Researcher: The target is a carboxymuconolactone decarboxylase family protein from Chloroflexota, and the site is a patch of helices and loops. The binder is a 77-residue minibinder.

Target sequence: MSRLPLTLETQLPTDMQSKFRNVTGADTGLSATYQALFASPPVGSVLADLDELVRTRSELEPWIRLTVALTVAQERKCRPLWDSFERLAREAGVTDAVIDGIAAGTAPRGLLPKDGIWVQFALEVLRGQPRDSTWQAVTHLAGDSGAEFLALTTCYYEMMIRLNITFAMDVA

Starting design: SLEEELDKLQNEYIDIYFDLFNSFAKKAPPEDAKRKKKEFFKLLFEFKEEARDAKTLEEMKRLGEKYKKRIIELLSQ

Which residues make up the site?

Modeller: The target's loops contribute Pro108 through Leu112, along with Arg131. Its helices supply Pro113, Lys114, Ile117, Gln120, Ser133, Gln136, Ala137, His140 and Leu141. All the structures and binding effects discussed here are computed, not measured.

Researcher: How does the first candidate, F41L in the binder's second helix, fare?

Modeller: It ranks far worse than the starting design. Binder Phe41 rests against target Gln136, Ala137 and His140, whereas with leucine the binder has no reliable predicted placement. Leucine is still hydrophobic, so the loss may reflect a need for a broad, flat ring.

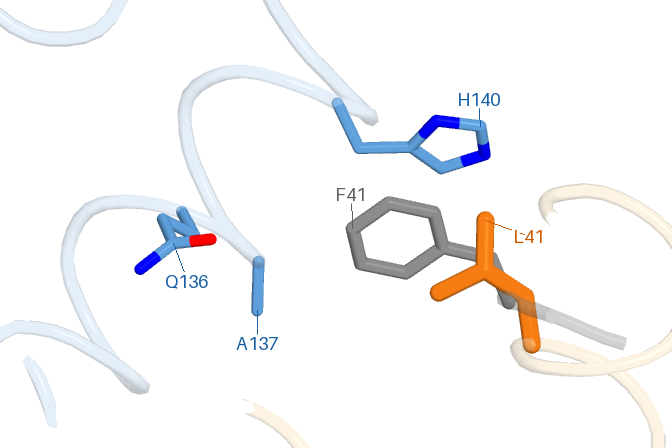
F41L beside target Gln136, Ala137 and His140, with the old side chain in gray, the new one in orange and target residues in blue. In every panel, a dashed line is a polar contact in that particular model; a bond that most other predictions lack is treated as absent in the text.

Researcher: What about F41T at the same position?

Modeller: The calculation strongly disfavors it relative to the start, and no convincing complex emerges. Threonine is short, branched and polar, and probably cannot cover the surface that phenylalanine reaches around target His140.

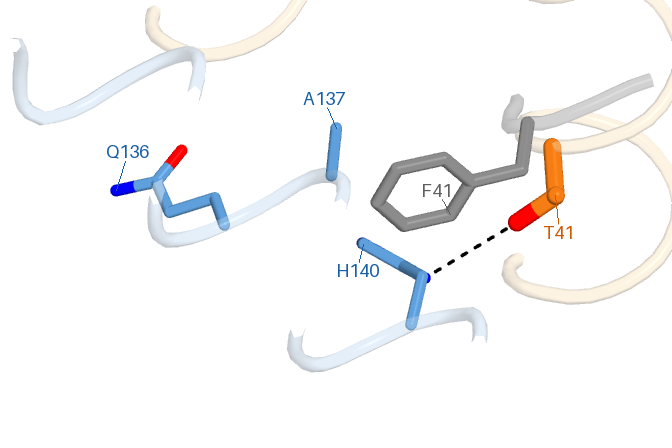
F41T with target Gln136, Ala137 and His140.

Researcher: And F18E, in the first helix?

Modeller: That ranks far below the starting design. Binder Phe18 lies against target Ser133 and Gln136, and glutamate leaves the binding arrangement uncertain. Although those neighbors are polar, the mutation may give up a useful ring surface and place a charge where water has limited access.

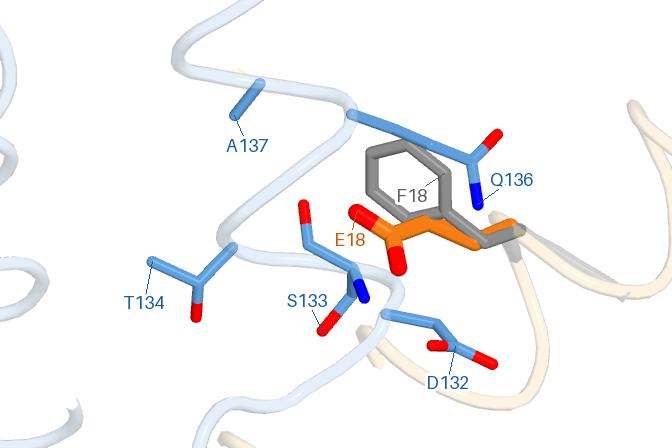
F18E laid onto the earlier design's pose, near target Ser133, Gln136 and Ala137.

Researcher: What does F41Y do?

Modeller: It ranks far better than the start and becomes the best design so far. Binder Tyr41 keeps the ring's contact with target Ala137 and His140, though it no longer leans on Gln136. Tyrosine preserves the aromatic face and adds a hydroxyl, which could suit this partly polar patch. The contacts alone do not explain so large a gain.

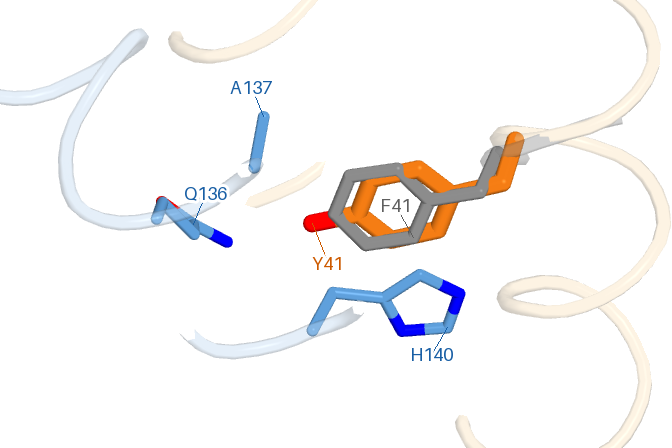
F41Y alongside target Gln136, Ala137 and His140.

Researcher: With Tyr41 carried forward, how does D7W in the first helix compare?

Modeller: It is favored by the calculation, making F41Y+D7W the best design so far. Binder Asp7 forms a salt bridge with target Arg109, while Trp7 instead spreads across target Pro108, Arg109 and Gln120. A large indole suits the surfaces of proline and arginine, which plausibly outweighs the lost charge pair.

Elsewhere, binder Ala51 gains a backbone hydrogen bond to target Arg109, and binder Arg52 gains a hydrogen bond to the backbone of target Gly110 and contact with Leu111. Binder Asn11 loses a hydrogen bond to target Arg131, and binder Tyr41 loses touch with target Ala137.

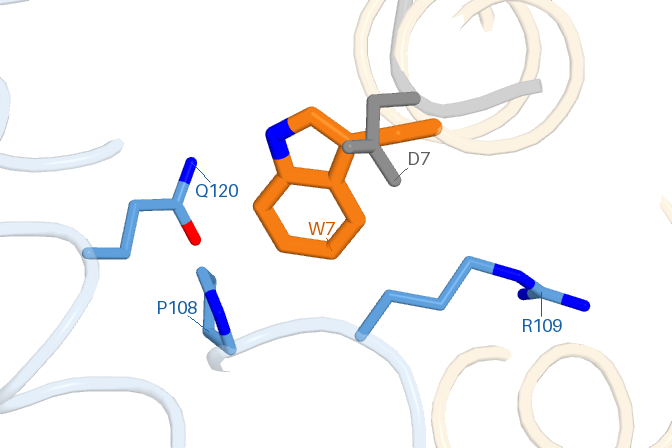
D7W with target Pro108, Arg109 and Gln120.

Researcher: Building on F41Y+D7W, what happens with F18H?

Modeller: The ranking is essentially unchanged, so Phe18 stays. That ring now touches target Ser133, Gln136 and Ala137. Histidine gives up Ala137, keeps the others and adds a hydrogen bond to Ser133.

Binder Asn11 and Tyr41 recover the contacts just lost, but target Arg109 loses its salt bridge with binder Glu3, its contact with binder Leu6 and its bond to binder Ala51. These changes may cancel out. Set beside glutamate, histidine suggests that polarity is tolerable here when it comes on a flat ring.

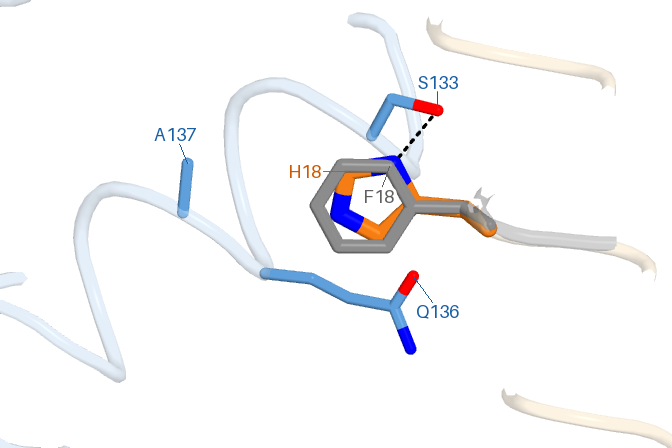
F18H next to target Ser133, Gln136 and Ala137.

Researcher: How about D15A, also in the first helix?

Modeller: It ranks far worse than the best design so far. Binder Asp15 makes a salt bridge with target Arg131 and a hydrogen bond with target Ser133. Alanine can do neither, which is probably why the prediction cannot settle on a bound position.

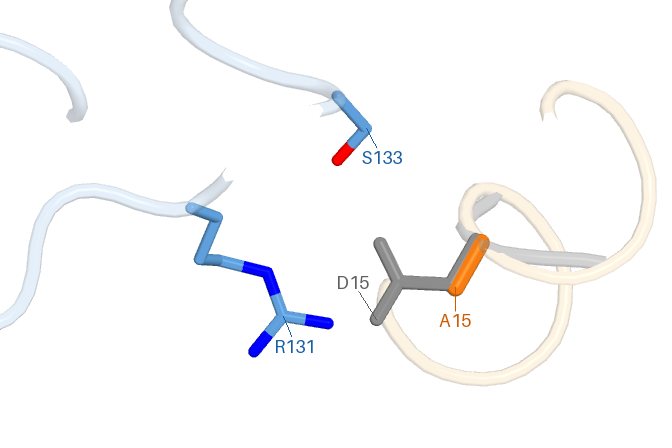
D15A superimposed on the earlier design's pose, with target Arg131 and Ser133.

Researcher: And N11K, a helical turn away?

Modeller: This candidate is heavily disfavored. Binder Asn11 hydrogen-bonds to target Gln120 and sits against target Arg131, with a backbone hydrogen bond there too. Lysine yields no dependable complex. Its longer chain may not fit that polar arrangement, and its positive charge could repel the arginine.

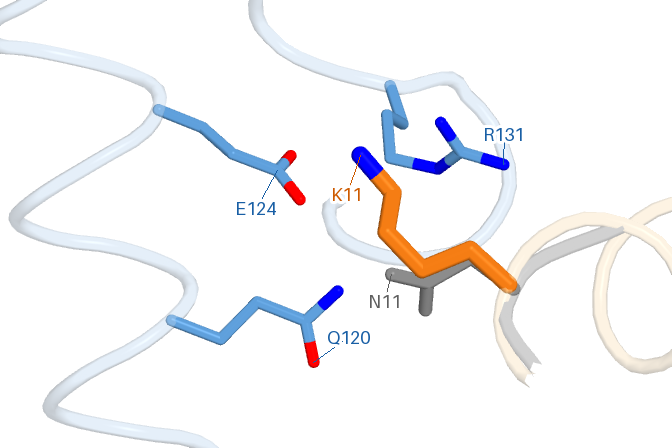
N11K laid onto the earlier design's pose, among target Gln120, Glu124 and Arg131.

Researcher: What about R52Y, near the end of the second helix?

Modeller: It ranks worse, so Arg52 is retained. This binder arginine runs along target Gly110, Leu111 and Leu112 and hydrogen-bonds to the Gly110 backbone. Tyrosine touches the same residues without that bond, although binder Asn11 regains its hydrogen bond to target Arg131. Covering the loop seems insufficient, and a flexible hydrogen-bond donor may suit it better.

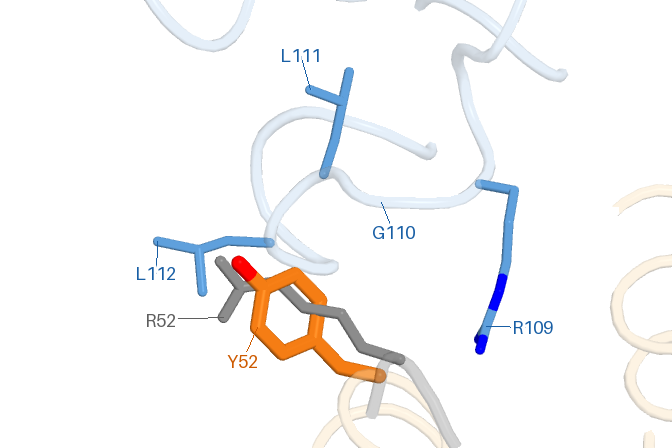
R52Y beside target Arg109, Gly110, Leu111 and Leu112.

Researcher: Where does K48R, in the same helix, land?

Modeller: About level with the best design so far, which keeps Lys48. Either side chain rests on target Pro113. Both are long and positively charged, and arginine's larger head finds no new partner, consistent with a neutral exchange.

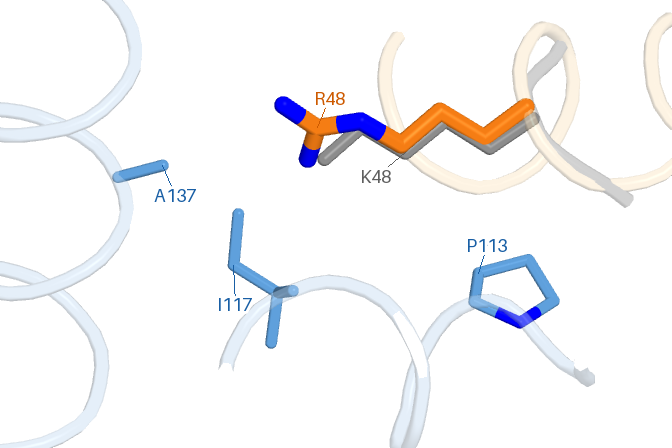
K48R with target Pro113, Ile117 and Ala137.

Researcher: How does R52W compare?

Modeller: It ranks far worse than the best design so far. Like arginine, tryptophan touches target Gly110 and Leu111 and bonds to the Gly110 backbone, and it even adds a hydrogen bond to the Leu111 backbone. However, it loses target Leu112. Binder Phe18 also parts from target Ala137, and binder Ala51 loses its bond to target Arg109. The rigid indole may shift how the binder sits, at a cost that local hydrogen bonds cannot repay.

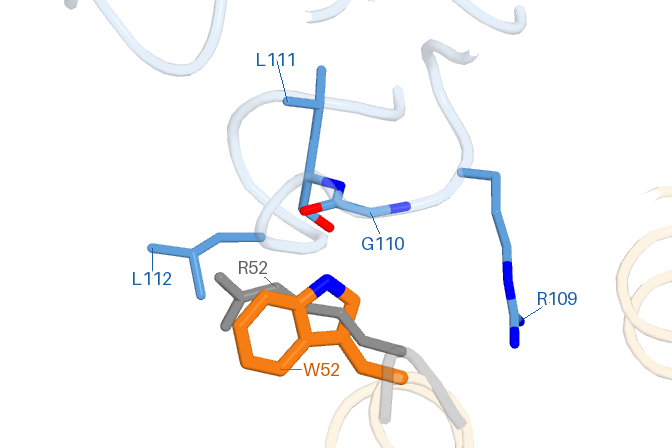
R52W alongside target Arg109, Gly110, Leu111 and Leu112.

Researcher: What is the result for F45Q in the second helix?

Modeller: The calculation disfavors it by a wide margin. Binder Phe45 presses on target Pro113, while glutamine makes no lasting contact with the target. Binder Arg52 also loses its hydrogen bond to target Gly110. Aromatic faces pair well with proline rings, so this pairing may help hold the helix against the neighboring loop.

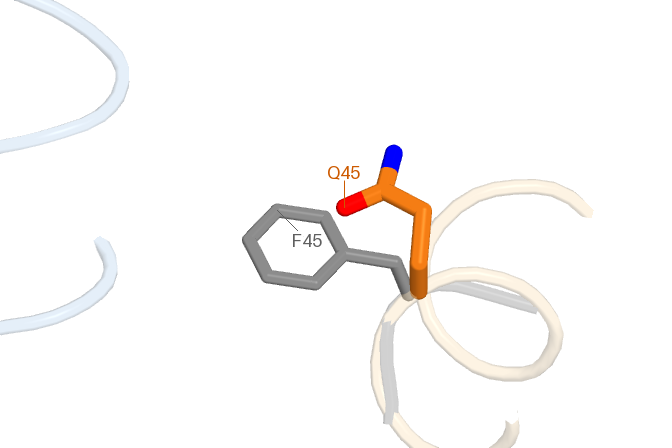
F45Q with the old binder laid onto the new pose, and no target residue near enough to be drawn.

Researcher: Back in the first helix, what does N11L do?

Modeller: It falls far down the ranking, and the binder's placement becomes unreliable. Leucine is close to asparagine in size, but its side chain cannot hydrogen-bond to target Gln120 and puts a hydrophobic group beside target Arg131. Together with lysine, this suggests that the position needs both compact size and suitable polarity.

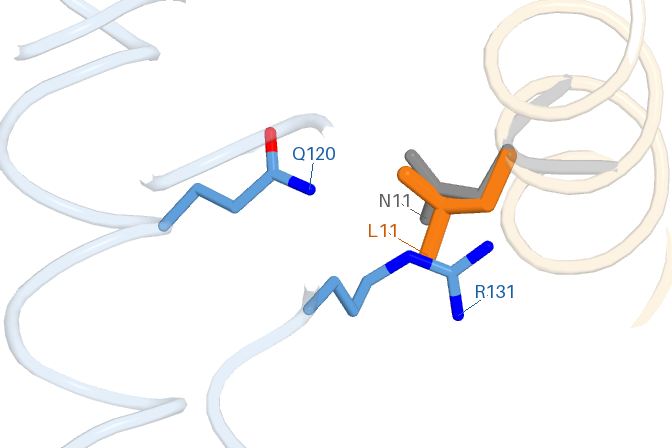
N11L overlaid on the earlier design's pose, with target Gln120 and Arg131.

Researcher: And Y41Q?

Modeller: That mutation is strongly disfavored. In the best design so far, binder Tyr41 lies against target His140 and hydrogen-bonds to the backbone of target Gln136. Glutamine can also donate hydrogen bonds, yet gives no trustworthy complex. Since leucine and threonine also fare poorly, the ring appears to be the basic requirement, with the hydroxyl an added benefit.

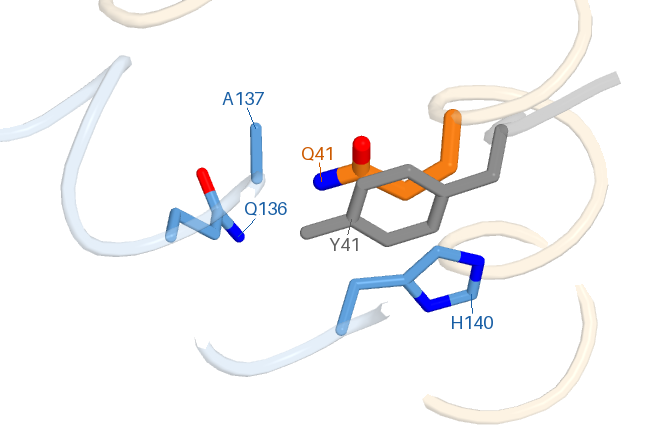
Y41Q near target Gln136, Ala137 and His140.

Researcher: How does K37L, a turn earlier in the second helix, come out?

Modeller: It ranks far worse, with no well-defined binding arrangement. Binder Lys37 only grazes target His140, so its contacts do not explain the size of the drop. A role for its charge is possible but unproven.

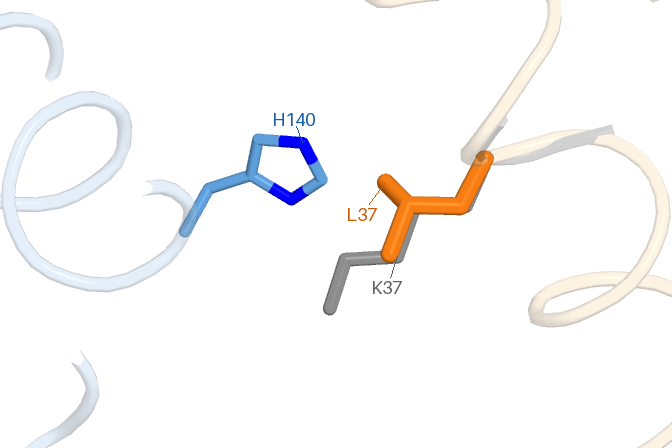
K37L laid onto the earlier design's pose, beside target His140.

Researcher: What about D15Y?

Modeller: The calculation sharply disfavors it and cannot place the binder with confidence. Tyrosine has a hydroxyl, but lacks the charge that pairs binder Asp15 with target Arg131 and may be too bulky to preserve the bond to target Ser133. With alanine also disfavored, the short carboxylate looks like the important feature.

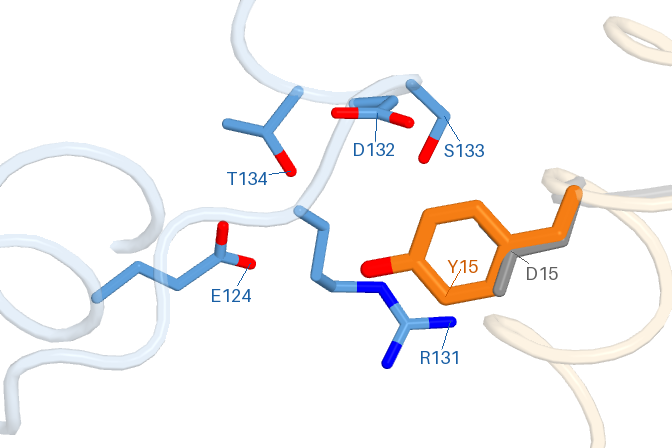
D15Y superimposed on the earlier design's pose, near target Glu124, Arg131, Asp132 and Ser133.

Researcher: And R52A?

Modeller: It ranks worse than the best design so far. Alanine merely brushes target Arg109 and Gly110, giving up arginine's hydrogen bond and its reach to target Leu111 and Leu112. Binder Phe18 also loses target Ala137. The penalty is milder than with tryptophan, suggesting that leaving this space empty costs less than filling it with a very large ring.

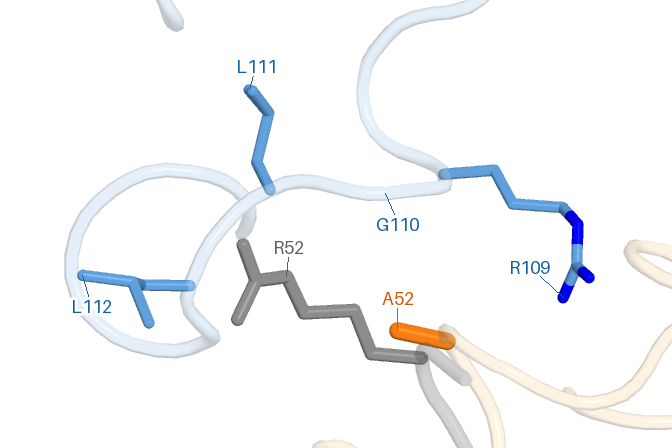
R52A with target Arg109, Gly110, Leu111 and Leu112.

Researcher: Which design is best overall?

Modeller: F41Y+D7W. It ranks far better than the start and has a confidently predicted interface, though whether it really binds is unknown.

Final design: SLEEELWKLQNEYIDIYFDLFNSFAKKAPPEDAKRKKKEFYKLLFEFKEEARDAKTLEEMKRLGEKYKKRIIELLSQ

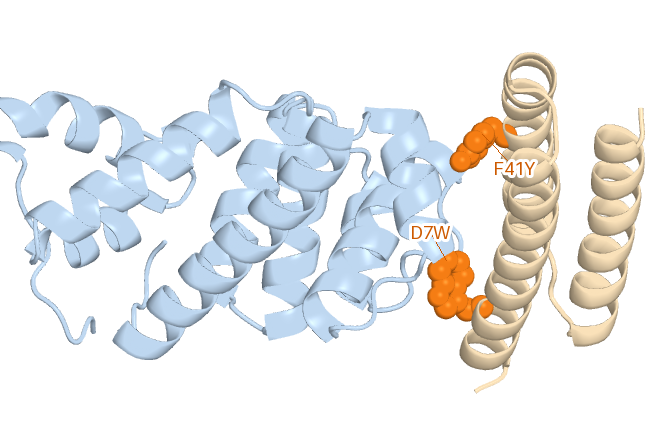
The whole final complex, with the target in pale blue, the binder in pale orange and the F41Y+D7W side chains as orange spheres.

Researcher: What does this target want from a binder?

Modeller: The predictions favor aromatic side chains around a small, specific polar cluster. On the binder's first helix, that means tryptophan at position 7 against target Pro108, Arg109 and Gln120, and phenylalanine or histidine at 18 over target Ser133 and Gln136. Between them, binder Asn11 and Asp15 supply a compact amide and a carboxylate for target Gln120, Arg131 and Ser133.

On the second helix, they favor tyrosine at 41 against target His140, phenylalanine at 45 on target Pro113, and a long, flexible arginine at 52 along the target's Gly110 loop. Position 48 accepts lysine or arginine.

For predicted binding, avoid removing the rings at 18, 41 or 45, disturbing the short polar side chains at 11 and 15, or replacing Arg52 with a bulky ring or alanine. The predictions also favor lysine over leucine at 37, even though that binder residue makes so little contact with the target.